A binder for this site had to handle charge and grease at once. The target, a cupin type-2 domain-containing protein from candidate division MSBL1, presented a hydrophobic patch on strands and loops, mixed with acidic side chains and a few basic ones. The binder was an antibody Fv, numbered here sequentially along each chain. All structures and binding effects below were computed and would need experiments to confirm them.

Target sequence: MTNENDWIKGEGYRKKVLYDEGDLSSEGVRIQYVEVDAGDRVSPHYHKAQTEVYNVQRGKAILGIDDVDYEVEKGDTLICKSGQVHYVINDFSEKFRLLVVKTNYKEGDSYWEVE

Starting Fv: VH: EVQLVESGGGLVQPGGSLRLSCAASGFTVRTAYMHWVRKAPGKGLEWVARIFPRFGITRYADSVKGRFTISADTSKNTAYLQMNSLRAEDTAVYYCSRPGGKSPFLLGYWGQGTLVTVSS VL: DIQMTQSPSSLSASVGDRVTITCRASQDIDDDLAWYQEKPGKAPKLLIYSADTLQSGVPSRFSGSRSGTDFTLTISSLQPEDFATYYCQQYDSQLITFGQGTKVEIK

Computed backbone of the complex, before any changes:
């Protein structure tokens, strides 16, 4: 099912697509893992169309959504609507893993705040 | 509920420096985008700079790069605009602003502004 | 840079008039267009976002529309408090740009 070689690296995280639109027989829907190692962070970004639902699978992190920092842990569920700026900060001791369900998914719909 | 209060404007000679402050209440500056926008006499609105304090990310308009520095002191819930090498064309009312939602670049809340005059 | 060209630069109108202000983007900006109202000595106020969505608390006489890269702000029946300068703003890119402004004056 899950293979270490199937992970795609981004800046401060990695992701694994579990099910894509074809698998789900539905356009605009994707299910993936996102992992953030201890000491890593995901920069602020937002989506213009996508909504994301998160469920914490492992570890703890600060999951920022708009102007609120949420300290999250295994079992917590959150939603990030389109237009909301979000980020992840893993200043904890173990790997952080999210299950992410995307709706209104569209390739290229991530707008990053970088230097 | 959300309030932004600018201060620090005044008269300064060309080549001088001035520091503007934006004191915020009703939200936490650390996790918000903070913007400066100016309006020069006889001109329209011009975006100047923004900061995201949580990550220390800054951006500047080309017209001010290298001369202006945006910063924040999260313990005072305040953003700043340090303006160096001031020119006559920097004369304007300077507004502090933050997003109201839907986009970090959609400016839903504004302060009342502070006037900066650069003149000999 | 995305340039926003706003017209007219000024207009004179009477209370009760229908007022139309236009704004053209130099490239496709989707619906990422806002309208602001500015009065002398006061902060700008967000009226409309996403081209046609009214900000909470803004009177229904204000409306916005889009046709391609052309955007329109309409005031259906001008009131005394509507005499102000109006700006469009694109927020499709990280470098925010505004139109030059339209001053609406009492006739």
């Amino acid at each position: 099912m899950t293979n270490e070689n199937d992970w795609i690296k981004g800046e401060g995280y990695r992701k694994k697509v579990l099910y894509d639109e074809g698998d789900l027989s539905s356009e605009g829907v994707r299910i993936q893992y996102v992992e953030v190692d201890a000491g890593d962070r995901v920069s602020p970004h937002y989506h213009k169309a996508q909504t994301e639902v998160y469920n914490v699978q492992r570890g703890k992190a600060i999951l920022g959504i708009d102007d609120v920092d949420y300290e999250v842990e295994k079992g917590d569920t959150l939603i990030c609507k389109s237009g909301q700026v979000h980020y992840v900060i893993n200043d904890f001791s173990e790997k952080f893993r999210l299950l992410v369900v995307k709706t209104n998914y569209k390739e290229g719909d991530s707008y990053w705040e970088v230097e | 509920e959300v309030q932004l209060v600018e201060s620090g404007g005044g008269l300064v000679q060309p080549g001088g420096s001035l520091r503007l402050s934006c004191a915020a209440s009703g939200f936490t500056v650390r996790t918000a985008y903070m913007h400066w926008v100016r309006k020069a006499p006889g001109k329209g609105l011009e975006w100047v700079a923004r900061i995201f304090p949580r990550f220390g990310i800054t951006r500047y308009a080309d017209s001010v790069k290298g001369r202006f520095t945006i910063s924040a002191d999260t313990s005072k819930n305040t953003a700043y605009l340090q303006m160096n090498s001031l020119r006559a064309e920097d004369t304007a009312v300077y507004y502090c602003s933050r997003p109201g939602g839907k986009s970090p670049f959609l400016l839903g809340y504004w302060g009342q502004g502070t006037l900066v005059t650069v003149s000999s | 840079d995305i340039q926003m060209t706003q017209s007219p630069s000024s207009l004179s109108a009477s209370v009760g008039d229908r007022v139309t202000i236009t704004c053209r983007a130099s490239q496709d900006i989707d619906d990422d267009l806002a309208w602001y109202q500015e009065k002398p000595g006061k902060a700008p106020k967000l009226l409309i976002y996403s081209a046609d969505t009214l900000q909470s608390g803004v009177p229904s006489r204000f409306s916005g529309s889009r046709s391609g890269t052309d955007f329109t702000l309409t005031i259906s029946s001008l009131q005394p408090e509507d005499f102000a300068t109006y700006y469009c703003q694109q927020y499709d890119s990280q470098l925010i740009t505004f139109g030059q402004g339209t001053k609406v004056e009492i006739k």

Each mutant was compared with the parent sequence, meaning the best design up to that point.

The first mutant, heavy-chain R98->F + K102->V, replaced CDR-H3 residues that grazed the target's D67 and G83, respectively. Predicted affinity was far lower, and no reliable complex emerged. Losing positive charge near an acidic surface may have hurt, but such light contacts explained little.

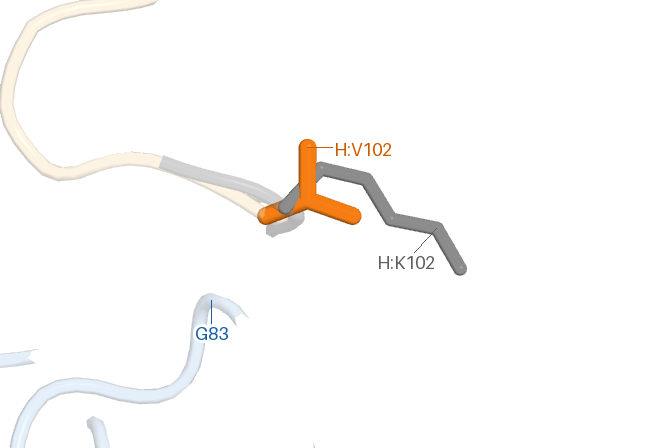
Heavy-chain K102->V near target G83, with the old side chain gray, the new one orange and target residues blue. Each close-up shows one of several predicted models, with close polar atoms joined by dashes; a bond that most other predictions lack is treated as absent in the text.

Heavy-chain F55->L + F105->L exchanged two aromatic rings. F55, in CDR-H2, had spread across target R41, V42, S43, P44, Y87 and I89, while F105, in CDR-H3, rested on Y46. The pair was predicted to diminish binding sharply, leaving the docking uncertain. Leucine may have been too small to cover what the rings did.

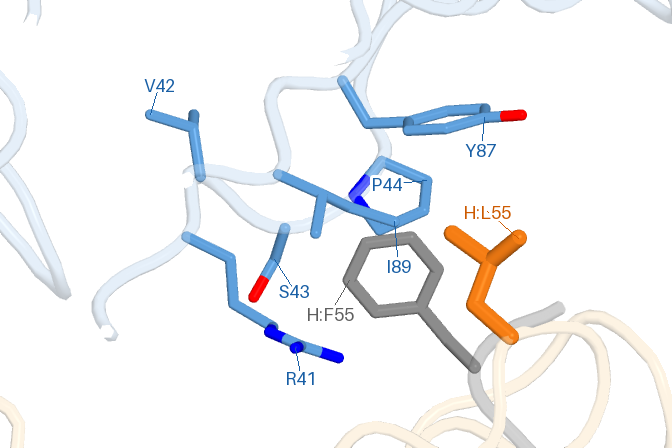
Heavy-chain F55->L beside target R41, V42, S43, P44, Y87 and I89.

In heavy-chain T31->S + R54->P, the CDR-H1 threonine had leaned on target D67 and hydrogen-bonded to its backbone. The CDR-H2 arginine had paired with target D69 and lain against Y87 and I89. This was computed to be unfavorable. S31 still touched D67 and P54 kept Y87, but both polar links vanished, a plausible cause. Heavy-chain F105 also left target Y46.

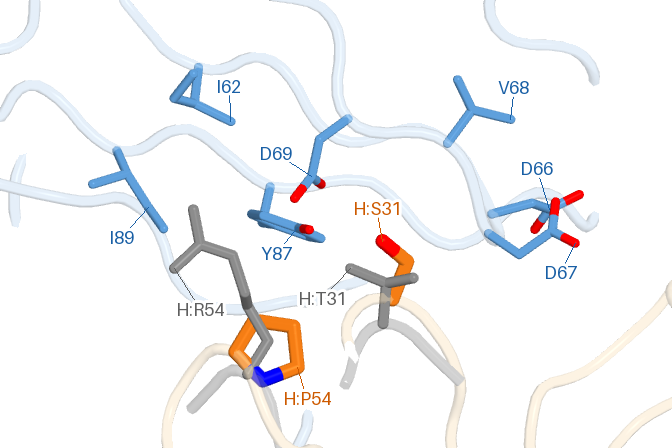
Heavy-chain T31->S + R54->P with target D67, D69, Y87 and I89.

Heavy-chain T31->L + Y33->K + F55->L altered the D67 contact, the broadly packed phenylalanine, and a CDR-H1 tyrosine that lay against target V85 and E113, hydrogen-bonding to the latter. It was predicted to be severely damaging. With no dependable model, blame could not be assigned, though F55->L had now appeared in another large loss.

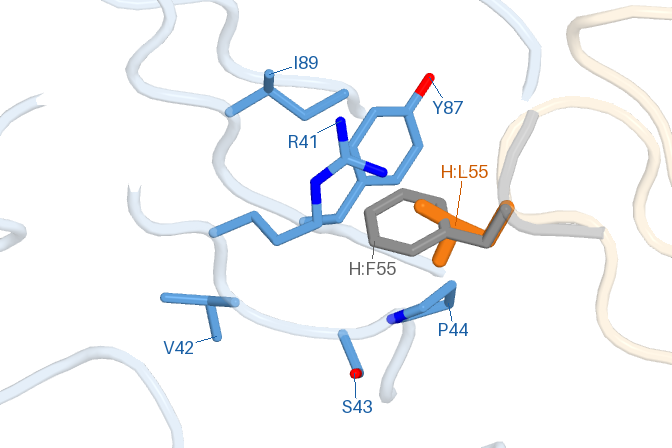
Heavy-chain F55->L, overlaid on the parent's pose, with target P44, Y87 and I89.

Heavy-chain Y33->L + light-chain D92->P removed that same tyrosine and a CDR-L3 aspartate that held target K48 by a salt bridge and a backbone hydrogen bond. Predicted affinity was about unchanged. L33 only brushed target V114, and P92 made no lasting contact. In the heavy chain, R50, F55 and I57 lost contacts with target E113, S43 and P44, respectively, while F52 reached V114 and R59 bonded to the E115 backbone, perhaps compensating.

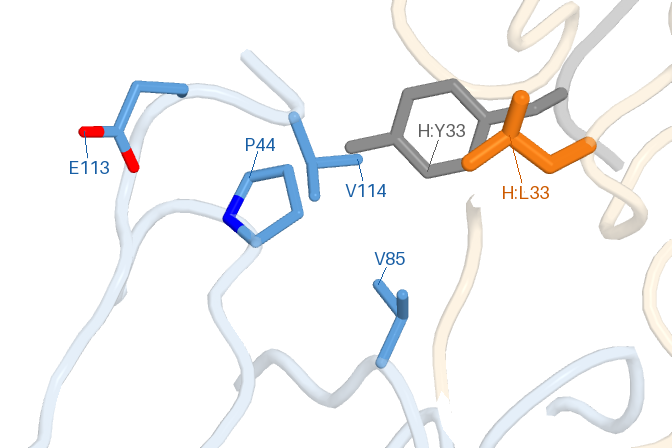
Heavy-chain Y33->L among target P44, V85, E113 and V114.

Next came heavy-chain Y33->S + P104->I + light-chain Q94->N. Besides the tyrosine, this changed a CDR-H3 proline nestled against target Y46 and V85, and a CDR-L3 glutamine bonded to the W112 backbone. The combination was computed to be highly unfavorable, with no convincing bound arrangement. Both heavy-chain edits may have disturbed the packing around V85.

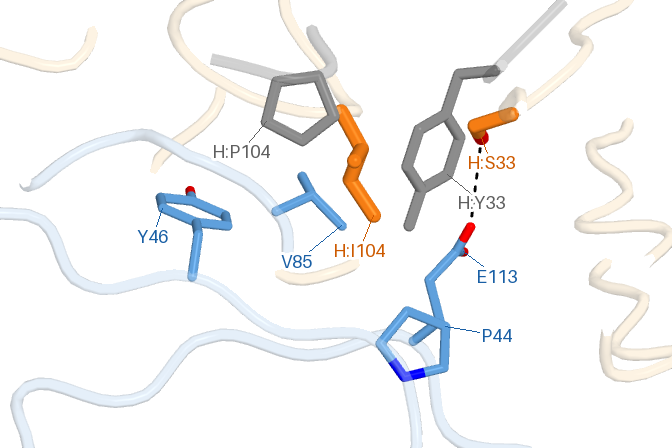
Heavy-chain P104->I + Y33->S near target Y46, V85 and E113.

Heavy-chain Y33->F + T58->M deleted the hydroxyl that bonded to target E113 and replaced a CDR-H2 threonine skimming E115. These edits were predicted to be tolerated, without gain, so the starting sequence remained the parent. F33 still covered V85 and E113, and M58 found no stable partner. The hydroxyl appeared dispensable.

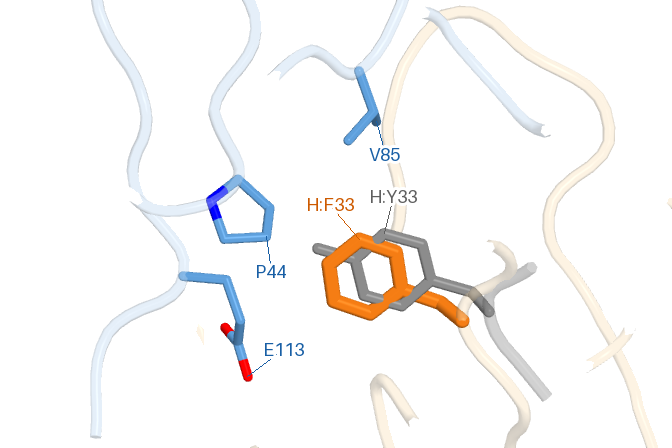
Heavy-chain Y33->F beside target P44, V85 and E113.

Heavy-chain A32->S + light-chain Q94->K changed a CDR-H1 alanine with no persistent target contact and the glutamine bonded to target W112. Predicted affinity was higher, and this became the parent sequence. S32 just reached target D67, while K94 held no steady contact in this model. The contacts did not explain the gain, though a lysine near acidic E113 may have helped.

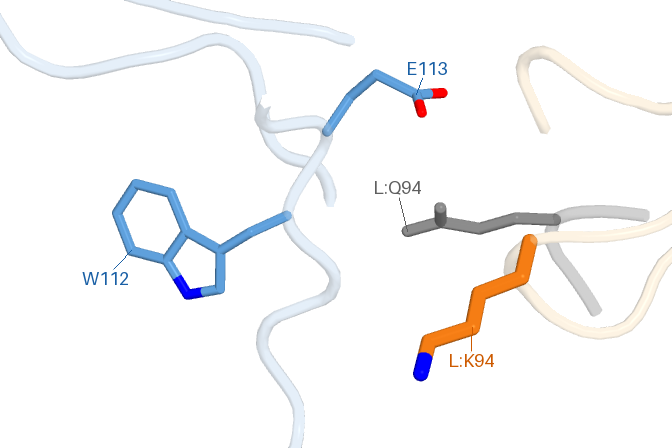
Light-chain Q94->K near target W112 and E113.

Heavy-chain S32->L + K102->R enlarged residues lying lightly against target D67 and G83. This was predicted to diminish binding. L32 pressed on D66 and D67, and R102 still only grazed G83. Heavy-chain T31 gained a bond to the target's D66 backbone and F52 reached V85, but heavy-chain R98 lost the salt bridge to D67 that it made in the parent. Crowding an acidic loop with leucine may have cost more than the packing repaid.

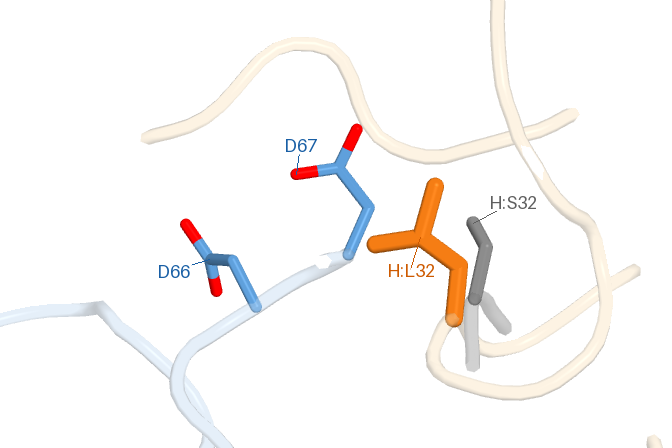
Heavy-chain S32->L next to target D66 and D67.

Heavy-chain K102->L + S103->G reworked adjacent CDR-H3 residues, both faintly touching target G83, with the serine also near Y46. The pair was predicted to be advantageous and was carried forward. L102 skimmed Y46 and G83, while G103 formed a backbone-to-backbone hydrogen bond with G83. Glycine's small size and flexibility probably let the main chains meet.

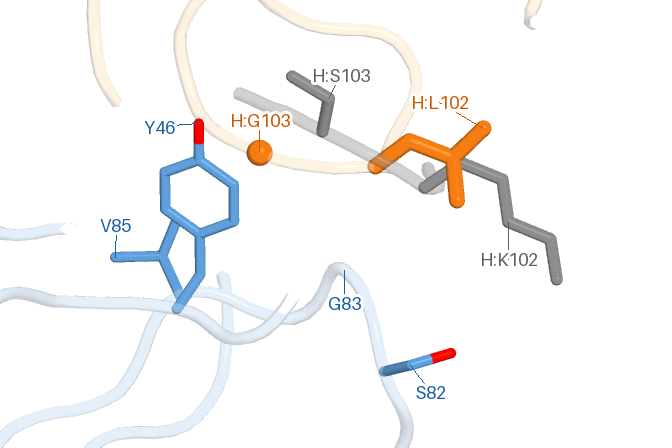
Heavy-chain S103->G + K102->L with target Y46, S82, G83 and V85.

Heavy-chain T31->V + G103->V + light-chain D32->I put branched hydrophobic residues at positions bonded to the target's D67 and G83 backbones and, from CDR-L1, salt-bridged to K48. Predicted affinity was much lower, and the Fv could not be placed reliably. Disrupting these polar links together was a likely reason.

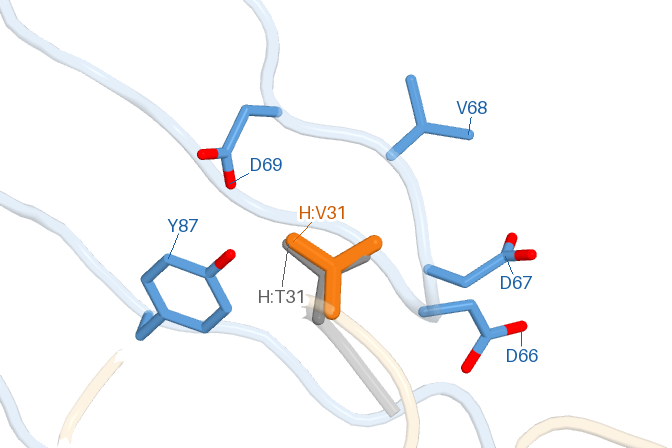
Heavy-chain T31->V, overlaid on the parent's pose, near target D66, D67 and D69.

Heavy-chain R50->Y + light-chain K94->W replaced a CDR-H2 arginine paired with target E113 and the lysine, which in this parent bonded to the W112 backbone. The result was computed to be unfavorable. Y50 hydrogen-bonded to E113, and W94 settled on nothing. A neutral hydroxyl seemed a poor exchange for positive charge here.

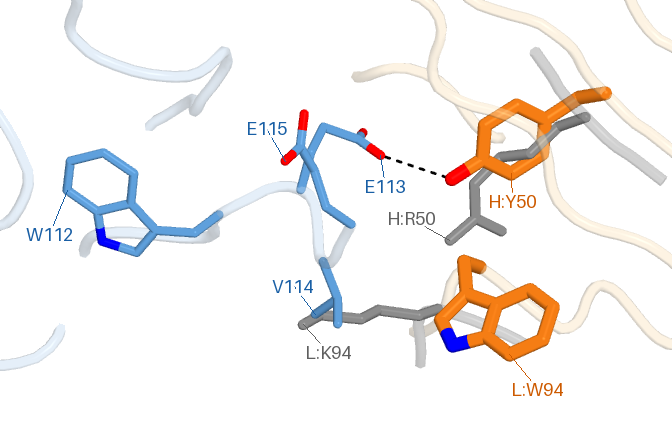
Light-chain K94->W + heavy-chain R50->Y with target W112, E113, V114 and E115.

Heavy-chain L102->K + G103->T restored the lysine where leucine had skimmed target Y46 and G83, and replaced the glycine bonded to G83. This was predicted to be very damaging. K102 brushed G83 and Q84, and T103 packed against Y46, but the backbone bond was gone. Since earlier parents had carried K102, the branched threonine was the likelier cause.

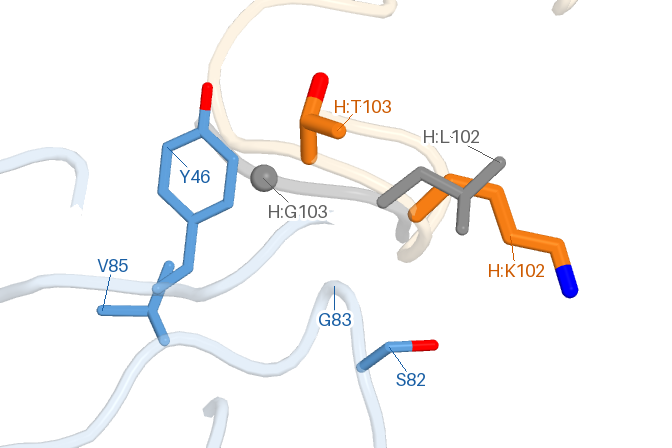
Heavy-chain G103->T + L102->K with target Y46, S82, G83 and V85.

Heavy-chain P53->N + G56->D + F105->Y changed two CDR-H2 residues without steady target contacts and a phenylalanine that by now only grazed target Y46 and E113. The set was predicted to boost binding and became the parent sequence. Y105 hydrogen-bonded to E113, while N53 and D56 stayed off the target. The new hydroxyl offered the simplest explanation, although changes in CDR-H2 shape could have contributed.

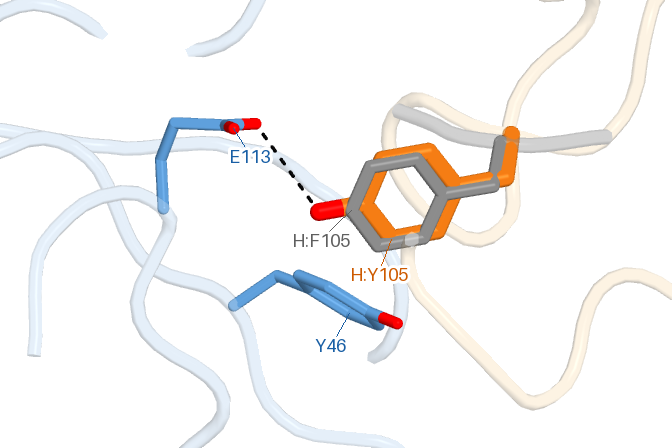
Heavy-chain F105->Y beside target Y46 and E113.

Heavy-chain T31->R + Y33->R + L102->S replaced the residues meeting target D67, V85 and E113, and Y46 and G83. It was computed to be strongly unfavorable, yielding no trustworthy complex. Even beside acidic residues, long arginines may not have fitted where threonine and tyrosine had packed.

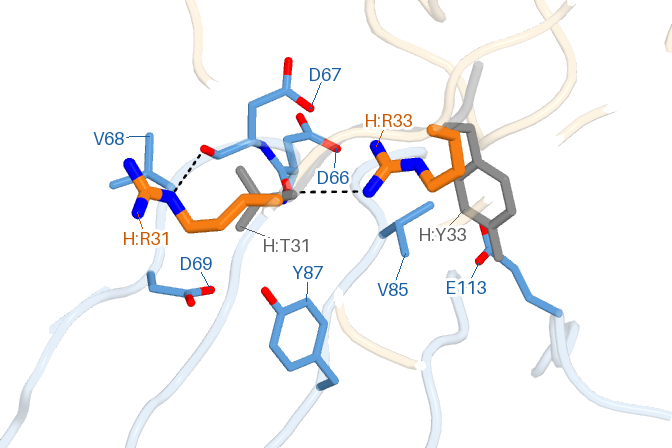
Heavy-chain T31->R + Y33->R with target D67, D69, V85 and E113.

The best design carried heavy-chain A32->S + P53->N + G56->D + K102->L + S103->G + F105->Y and light-chain Q94->K. Its interface was modelled confidently, and its predicted affinity was far higher than the starting Fv's.

Final Fv: VH: EVQLVESGGGLVQPGGSLRLSCAASGFTVRTSYMHWVRKAPGKGLEWVARIFNRFDITRYADSVKGRFTISADTSKNTAYLQMNSLRAEDTAVYYCSRPGGLGPYLLGYWGQGTLVTVSS VL: DIQMTQSPSSLSASVGDRVTITCRASQDIDDDLAWYQEKPGKAPKLLIYSADTLQSGVPSRFSGSRSGTDFTLTISSLQPEDFATYYCQQYDSKLITFGQGTKVEIK

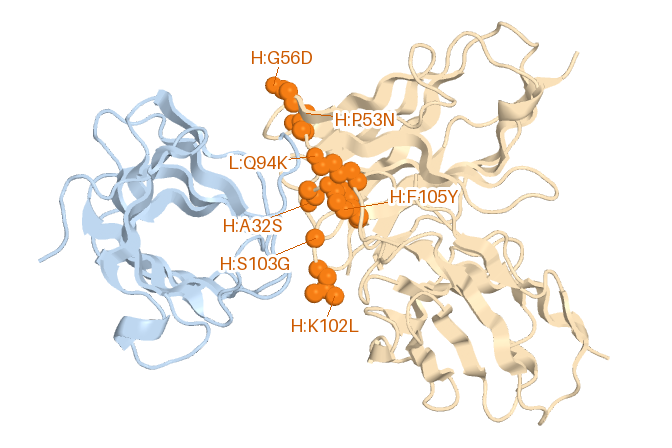
The final complex, with the target pale blue, the binder pale orange and side chains that differ from the start as orange spheres.

The predictions favored a hydrophobic core ringed by matched polar partners. Heavy-chain F52, F55 and I57 covered the target's patch around P44 and Y87, with P104 against Y46 and V85. Heavy-chain position 33 accepted tyrosine, phenylalanine or leucine. Around that core, heavy-chain R30 and R54 paired with target D69, R98 with D67, and R50 and R59 with E113, which also drew heavy-chain Y105 and light-chain K94. Light-chain D32 and D92 answered target K48. Heavy-chain T31 and G103 bonded to the target's backbone at D67 and G83.

Because every mutant combined edits, the cautions remained inferences. In the heavy chain, the predictions argued against shrinking F55, replacing T31, putting bulk at 32 or a branched residue at 103, placing charged or small polar residues at 33, and stripping away the arginines that met the target's acids.